Client: A phenylalanine sits on a helix of my target, between a pair of glutamates and a stretch rich in lysine and arginine. What does a binder need to cover that site? The target is the ribonuclease P protein component from Flavobacteriales, and I have an 84-residue minibinder.

Target: MFQFPKKQKLCGEKVIERLFANGKSISEKPFRAIWNFEKNNDQVFVKSLIVVSKKRLKLAVDRNVVKRRIKEAYRLQKKQLEYFLESTNQQLNLAIIYQEEEILDYKTLEEKINLLLSRLIKEL

Starting design: QPPLTPAQKAERARLIKEMRKIGRKVRRFKAGGIARDPDDPEVSTEEKLFPDIYYAMANFFALGDPISRAAIAYLLSLLRLLLQ

Here is the predicted structure of the unmutated complex.
């Protein structure tokens, strides 16, 4: 399973509170993205959280499969987002929430992550 | 700001029921209750509660009405309680 480096993981009570209080969202099925701008004293352009809930996928093995596929697709695709944020000197908090009750295949997840990130950049 | 459709109101009602279940689990965990989910003993209750809280907040965020915003505030209070 691919893991984000610790510095790239979105965490912390106050960070999450600000994200849901002041954030914006878009939906690109099967995903919803919620984001806000927040400058840090590090060189990490995007801090990320990927959510797969027991309410959508009951079996832990299924959640792990989907989460691993989403993480890999996102890891490969997030360069376009990082490049944009670097070029505009911005830093972003990003939550990606999986909203399907089915395990989607990697090709579909990759395609939809690419679309989600492309639409996100247009909102920035 | 637009009024919720009947389908959105029904979804909000389902989310409120789920939120109350999450609240009971959080309070049981903090009171020294079950550290692991009895239905899935390989994953701790804490590890399952965070994703369920985030998921619920995202769904209420999508609705955007005042009742849903209050629900987000409540879910954030559950998150704060877990992080103590």
């Amino acid at each position: 399973m691919f893991q984000f480096p610790k510095k790239q993981k979105l965490c912390g009570e106050k960070v999450i509170e600000r994200l849901f209080a002041n954030g914006k969202s878009i939906s690109e099925k099967p995903f919803r993205a919620i984001w806000n701008f927040e400058k840090n004293n590090d060189q990490v352009f995007v801090k990320s959280l990927i959510v797969v809930s027991k309410k959508r996928l009951k079996l832990a093995v299924d959640r792990n499969v989907v989460k691993r596929r989403i993480k890999e697709a996102y890891r490969l695709q997030k360069k376009q987002l990082e490049y944009f944020l670097e070029s505009t000197n911005q830093q972003l908090n990003l939550a990606i929430i999986y909203q399907e009750e089915e395990i989607l295949d990697y090709k579909t997840l990759e395609e939809k992550i690419n679309l989600l990130l492309s639409r996100l950049i247009k909102e920035l | 700001q637009p009024p919720l459709t009947p389908a959105q109101k029904a979804e909000r009602a389902r989310l409120i029921k789920e939120m109350r279940k999450i609240g009971r689990k959080v309070r049981r965990f903090k009171a020294g209750g079950i550290a692991r989910d009895p239905d899935d003993p390989e994953v701790s209750t804490e590890e399952k509660l965070f994703p369920d809280i985030y998921y619920a907040m995202a769904n209420f965020f999508a609705l955007g009405d005042p009742i849903s915003r209050a629900a987000i505030a409540y879910l954030l209070s559950l998150l704060r309680l877990l992080l103590q």

Consultant: Every structure and every effect on binding here comes from computation, not experiment. The binder's second helix lies across that residue, Phe20, and the target's neighbouring strands. Its third helix meets the target's Glu13 and Glu17, while its first helix and a loop face the basic stretch.

Client: The first trial changes binder proline 51, which only grazes the target's Val51, Val52 and Ser53, to aspartate. Is binding tightened or loosened?

Consultant: Greatly loosened, by the look of the prediction. No reliable bound arrangement emerges, so there are no contacts to explain why.

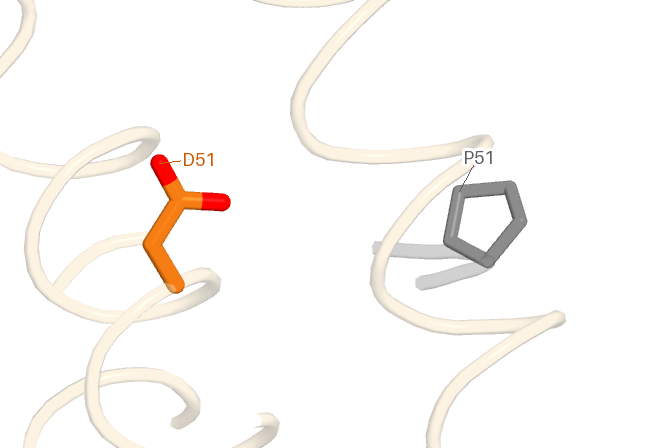
Proline 51 to aspartate, with the old binder overlaid on the new pose and no target residue near enough to draw; close-ups show old side chains gray, new ones orange and target residues blue. Here and below, any dashes link polar atoms that lie close in one sampled model; the text goes by what most predictions agree on, which may be fewer bonds.

Client: Binder Arg80 rests against the target's Glu13 and forms salt bridges with it and Glu17. Should arginine 80 to asparagine go into affinity maturation?

Consultant: No; it is predicted to undermine binding. Asparagine still touches Glu13 and hydrogen bonds to it, but both salt bridges disappear. This acidic patch probably prefers a long, positive side chain.

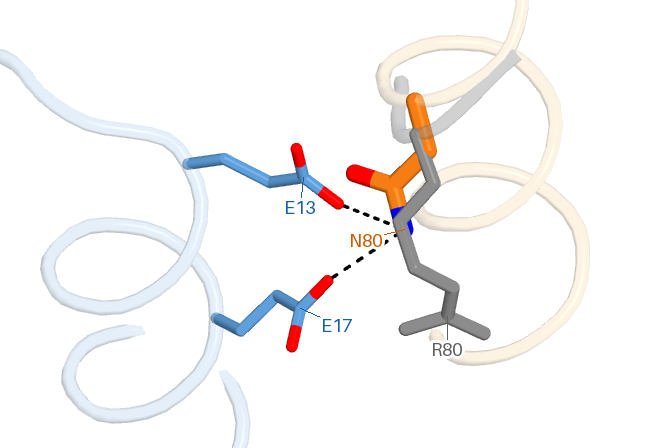
Arginine 80 to asparagine, with target Glu13 and Glu17.

Client: Binder Ala58 sits against the target's Ile97. How would you describe the impact of alanine 58 to lysine?

Consultant: Strongly negative, as modelled, and the binder finds no convincing placement. A long, charged side chain may not fit where a methyl group meets a hydrophobic surface.

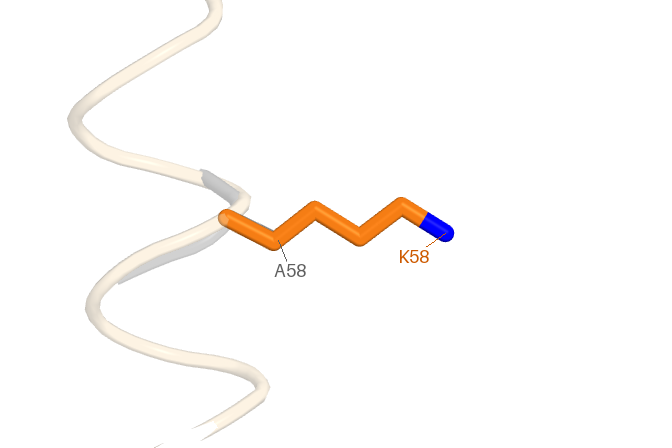
Alanine 58 to lysine, with the old binder overlaid on the new pose and no target residue near enough to draw.

Client: Back at the binder proline that skims target residues 51 to 53, tell me whether proline 51 to glutamate gains or loses affinity.

Consultant: It loses a great deal of predicted affinity. As with aspartate, the complex is too uncertain to supply a reason. The starting sequence remains the best design so far.

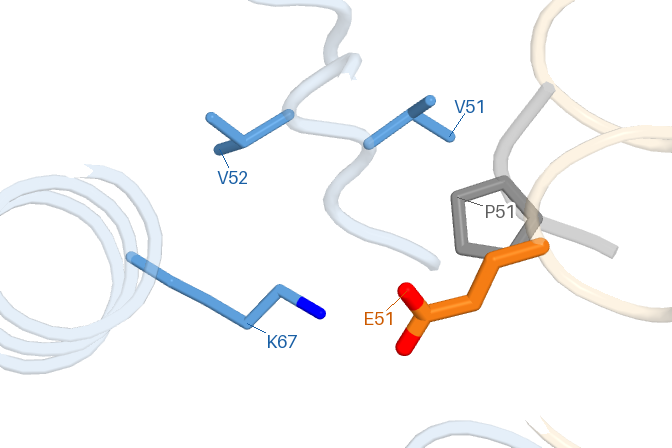
Proline 51 to glutamate, with target Val51, Val52 and Lys67.

Client: Binder Tyr54 lies against the target's Ile16, Leu49 and Val51. Is tyrosine 54 to valine a gain or a loss, in your view?

Consultant: A predicted gain, making this the best design so far. Valine contacts the target's Phe20 and Val51, while binder Phe50 now reaches target Leu49 and binder Met57 reaches target Ile16. The smaller side chain probably lets its neighbours settle onto the hydrophobic patch.

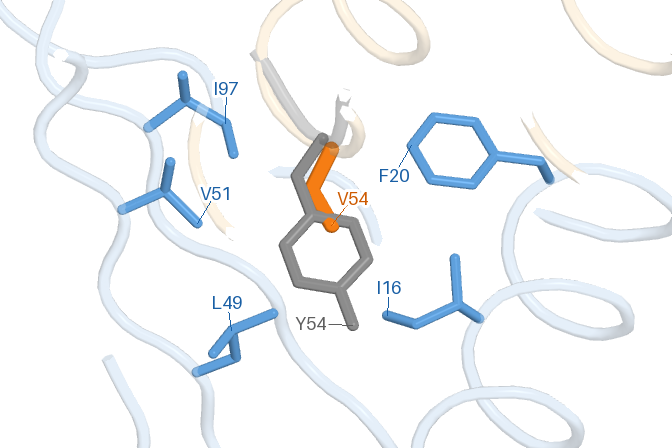
Tyrosine 54 to valine, with target Ile16, Phe20, Leu49, Val51 and Ile97.

Client: In that design, binder Ala62 just brushes the target's Arg32. Does alanine 62 to glycine leave binding unchanged?

Consultant: No, computed binding goes down. Glycine also brushes Arg32, but binder Tyr55 loses contact with target Lys55, and binder Met57 with target Ile16. Glycine's flexibility may unsettle the helix carrying them.

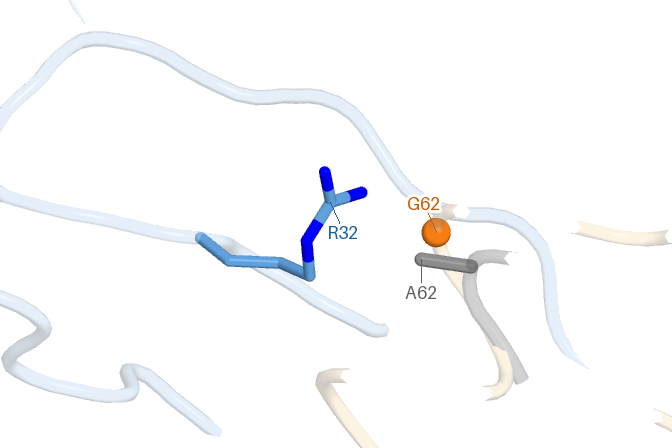
Alanine 62 to glycine, with target Arg32.

Client: Binder Asp52 hydrogen bonds to the target's Ser53 and the backbone of its Lys54. With aspartate 52 to leucine, is binding tightened or loosened?

Consultant: Sharply loosened, according to the model. Leucine makes only glancing contact with target residues 53 to 55. Its side chain cannot hydrogen bond, which probably costs the binder its hold on that loop.

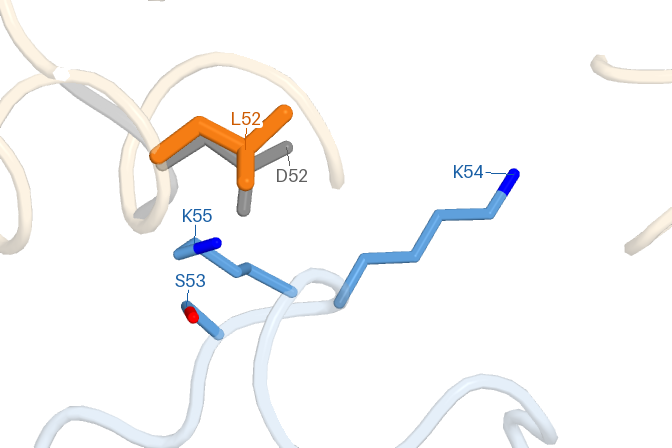
Aspartate 52 to leucine, with target Ser53, Lys54 and Lys55.

Client: With Val54 in the binder, its Pro51 lightly touches the target's Val51 and Val52. Should proline 51 to aspartate be carried forward on this background?

Consultant: Yes; here it boosts predicted binding and gives the best design so far. Aspartate sits against the target's Val51 and forms a salt bridge with its Lys67. Binder Asp40 gains a hydrogen bond to target Asn64, while target Lys54 loses both its salt bridge to binder Asp37 and its awkward closeness to binder Lys48. Only Val54 distinguishes this variant from the first trial's, so it may seat the helix in a way that lets the aspartate find a partner.

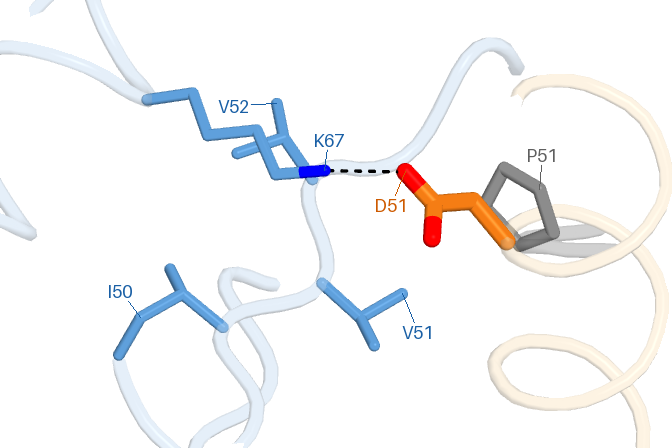
Proline 51 to aspartate, with target Ile50, Val51, Val52 and Lys67.

Client: Binder Glu18 pairs with target Lys55 in the starting design but now has no lasting contact. How would you describe the impact of glutamate 18 to phenylalanine?

Consultant: Positive, the prediction suggests, so it joins the best design so far. The ring leans on Lys55, probably using the lysine's hydrocarbon stem. Binder Asp51 also gains a hydrogen bond to the target's Val52 backbone, and binder Ala58 and Ala62 settle against target Ile34 and Arg32, respectively.

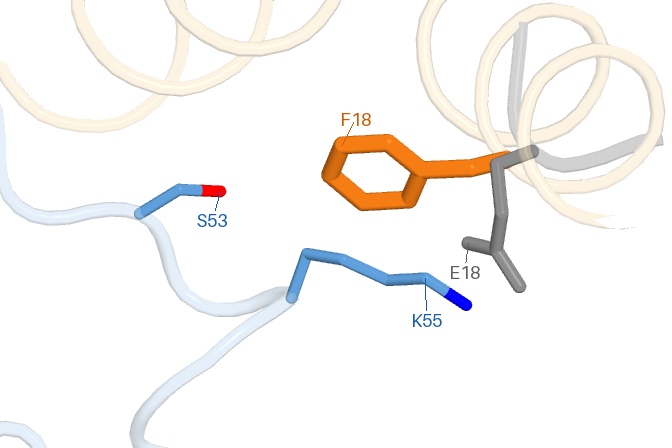
Glutamate 18 to phenylalanine, with target Ser53 and Lys55.

Client: Starting from that ring on target Lys55, tell me whether phenylalanine 18 to arginine gains or loses affinity.

Consultant: It is expected to lose affinity. Arginine still lies along Lys55, but binder Asp51 loses its backbone hydrogen bond and binder Ala58 parts from target Ile34. A positive charge probably suits this basic loop less than a neutral ring does.

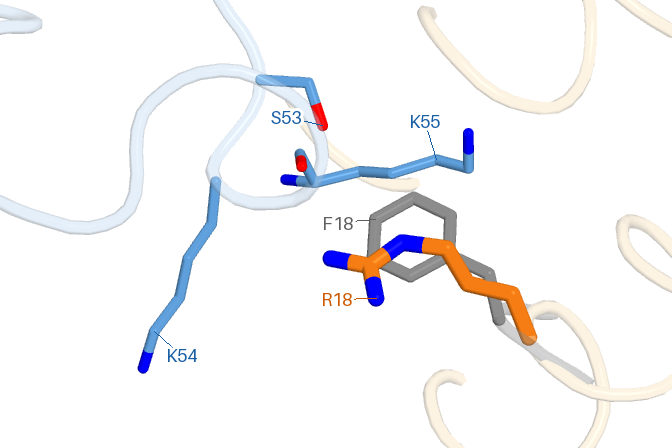
Phenylalanine 18 to arginine, with target Ser53, Lys54 and Lys55.

Client: Binder Asp52 still hydrogen bonds to the target's Ser53 and Lys54 backbone. Would you call aspartate 52 to tyrosine a gain or a loss?

Consultant: A modelled loss. Tyrosine rests against both residues and hydrogen bonds to target Arg63, but the original hydrogen bonds go, as does the one from binder Asp51 to target Val52. Together with leucine, this suggests that bulk cannot replace aspartate's short polar grip.

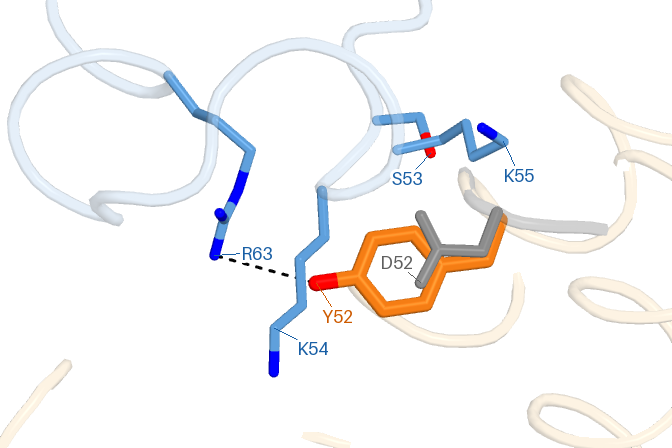
Aspartate 52 to tyrosine, with target Ser53, Lys54, Lys55 and Arg63.

Client: Binder Phe61 nestles among the target's Phe20, Gly23, Lys24, Ser25 and Ile34. Does phenylalanine 61 to tyrosine leave binding unchanged?

Consultant: Yes, roughly unchanged in the prediction, so phenylalanine stays. Tyrosine keeps Phe20 and Gly23 and hydrogen bonds to the Gly23 backbone, which may offset its reduced packing.

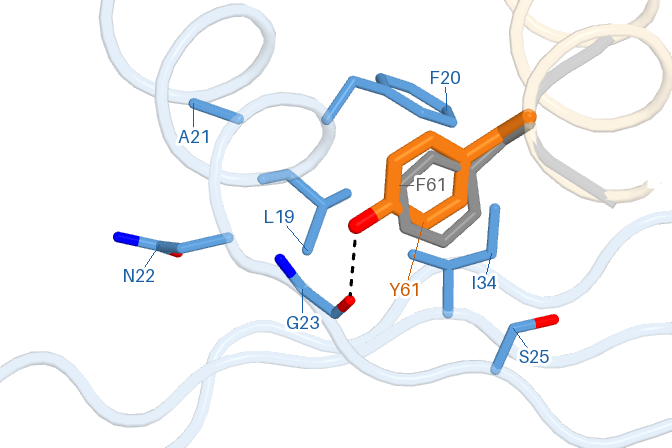
Phenylalanine 61 to tyrosine, with target residues including Phe20, Gly23, Ser25 and Ile34.

Client: Binder Ile72 scarcely reaches the target's Phe20. With isoleucine 72 to valine, is binding tightened or loosened?

Consultant: Seemingly neither, as computed, and isoleucine stays. Valine's contact is equally faint, so the missing carbon probably matters little. A new salt bridge from binder Asp40 to target Lys54 brings no evident advantage.

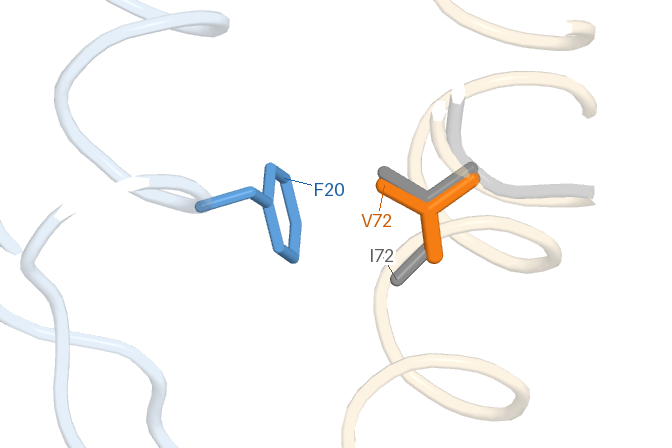
Isoleucine 72 to valine, with target Phe20.

Client: Binder Phe50 covers the target's Ile16 and Leu49. Should phenylalanine 50 to isoleucine go into affinity maturation?

Consultant: Optional; predicted binding seems unaffected, and the design keeps phenylalanine. Isoleucine makes no consistent contact with the target, suggesting that the ring's packing is dispensable.

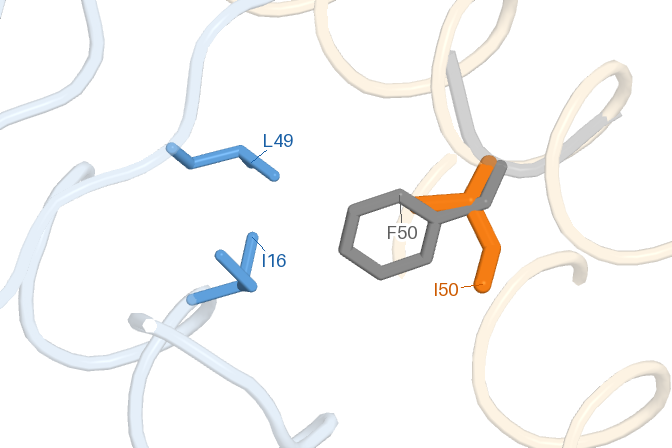
Phenylalanine 50 to isoleucine, with target Ile16 and Leu49.

Client: Binder Tyr55 contacts the target's Ser53, Lys55, Arg56 and Ile97, with a hydrogen bond to Arg56. What is the impact of tyrosine 55 to proline?

Consultant: Severely negative, by the prediction. Proline meets the target's Val51 and Ser53, and the binder shifts. Its Phe50 leaves target Leu49, and its Asp51 loses hold of target Val51 and Val52. Both removing the ring and distorting the helix could contribute; this trial cannot separate them.

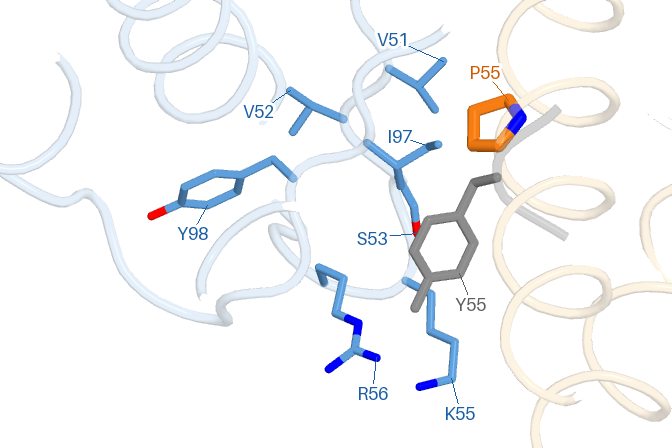
Tyrosine 55 to proline, with target residues including Val51, Ser53, Lys55, Arg56 and Ile97.

Client: Binder Arg14 has only marginal contact with the target's Lys55. Is arginine 14 to tyrosine a gain or a loss?

Consultant: A wash in the model, so arginine stays. Tyrosine lies against Lys55 and hydrogen bonds to it. The contacts do not explain why that brings no benefit.

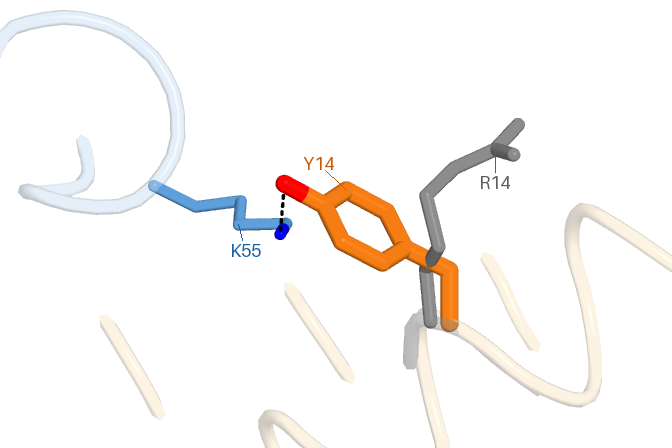
Arginine 14 to tyrosine, with target Lys55.

Client: Binder Lys48 sits just within reach of the target's Arg63. Does lysine 48 to aspartate leave binding unchanged?

Consultant: No, predicted binding goes up, and the mutation is kept. Aspartate forms a salt bridge with Arg63 and rests against target Lys54. In the binder's loop, Pro41 and Glu42 now meet target Leu59, and the Glu42 backbone hydrogen bonds to target Lys54. Reversing the charge probably turns repulsion into attraction and draws the loop in.

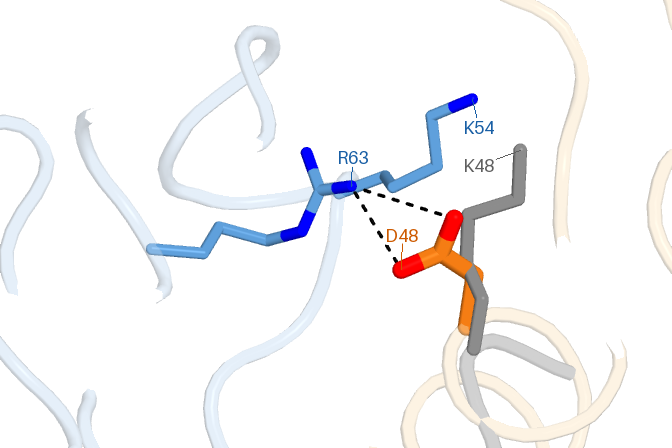
Lysine 48 to aspartate, with target Lys54 and Arg63.

Client: Which design is best overall?

Consultant: The one combining glutamate 18 to phenylalanine, lysine 48 to aspartate, proline 51 to aspartate and tyrosine 54 to valine. Its predicted binding is far better than the starting design's, and its interface is modelled with confidence.

Final design: QPPLTPAQKAERARLIKFMRKIGRKVRRFKAGGIARDPDDPEVSTEEDLFDDIVYAMANFFALGDPISRAAIAYLLSLLRLLLQ

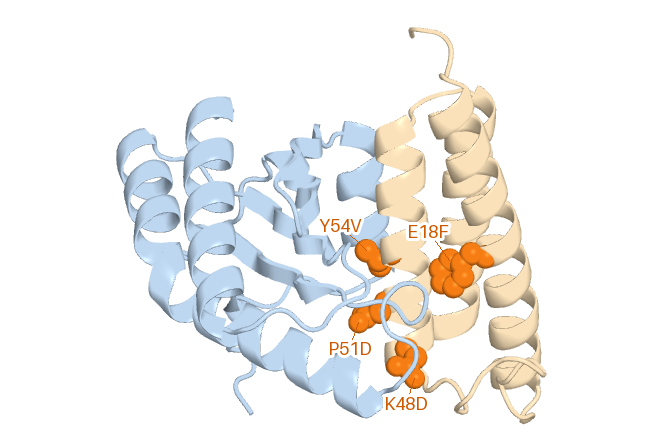
The final complex, with the target pale blue, the binder pale orange and side chains that differ from the start as orange spheres.

Client: So what does this target want from a binder?

Consultant: The predictions favor a central helix that is hydrophobic where it crosses the target's Phe20 and nearby strands. That means a compact Val54, a small Ala58 and an aromatic ring at 61, with Tyr55 reaching to target Arg56 and alanine preferred over glycine at 62.

Toward the target's basic stretch, they favor short acidic side chains: binder Asp48 for target Arg63, Asp52 for the loop at Ser53 and Lys54, and Asp51 for Lys67. Context matters, since Asp51 helps with valine at binder position 54 and fares badly with tyrosine there. On the flanks, they favor binder Phe18 against target Lys55 and a positive Arg80 against target Glu13 and Glu17. Binder positions 14, 50 and 72 tolerate the substitutions tried.

In the binder, the predictions argue against positive charge at 18, 48 or 58, leucine or tyrosine in place of Asp52, proline at 55, and giving up the salt bridges at 80.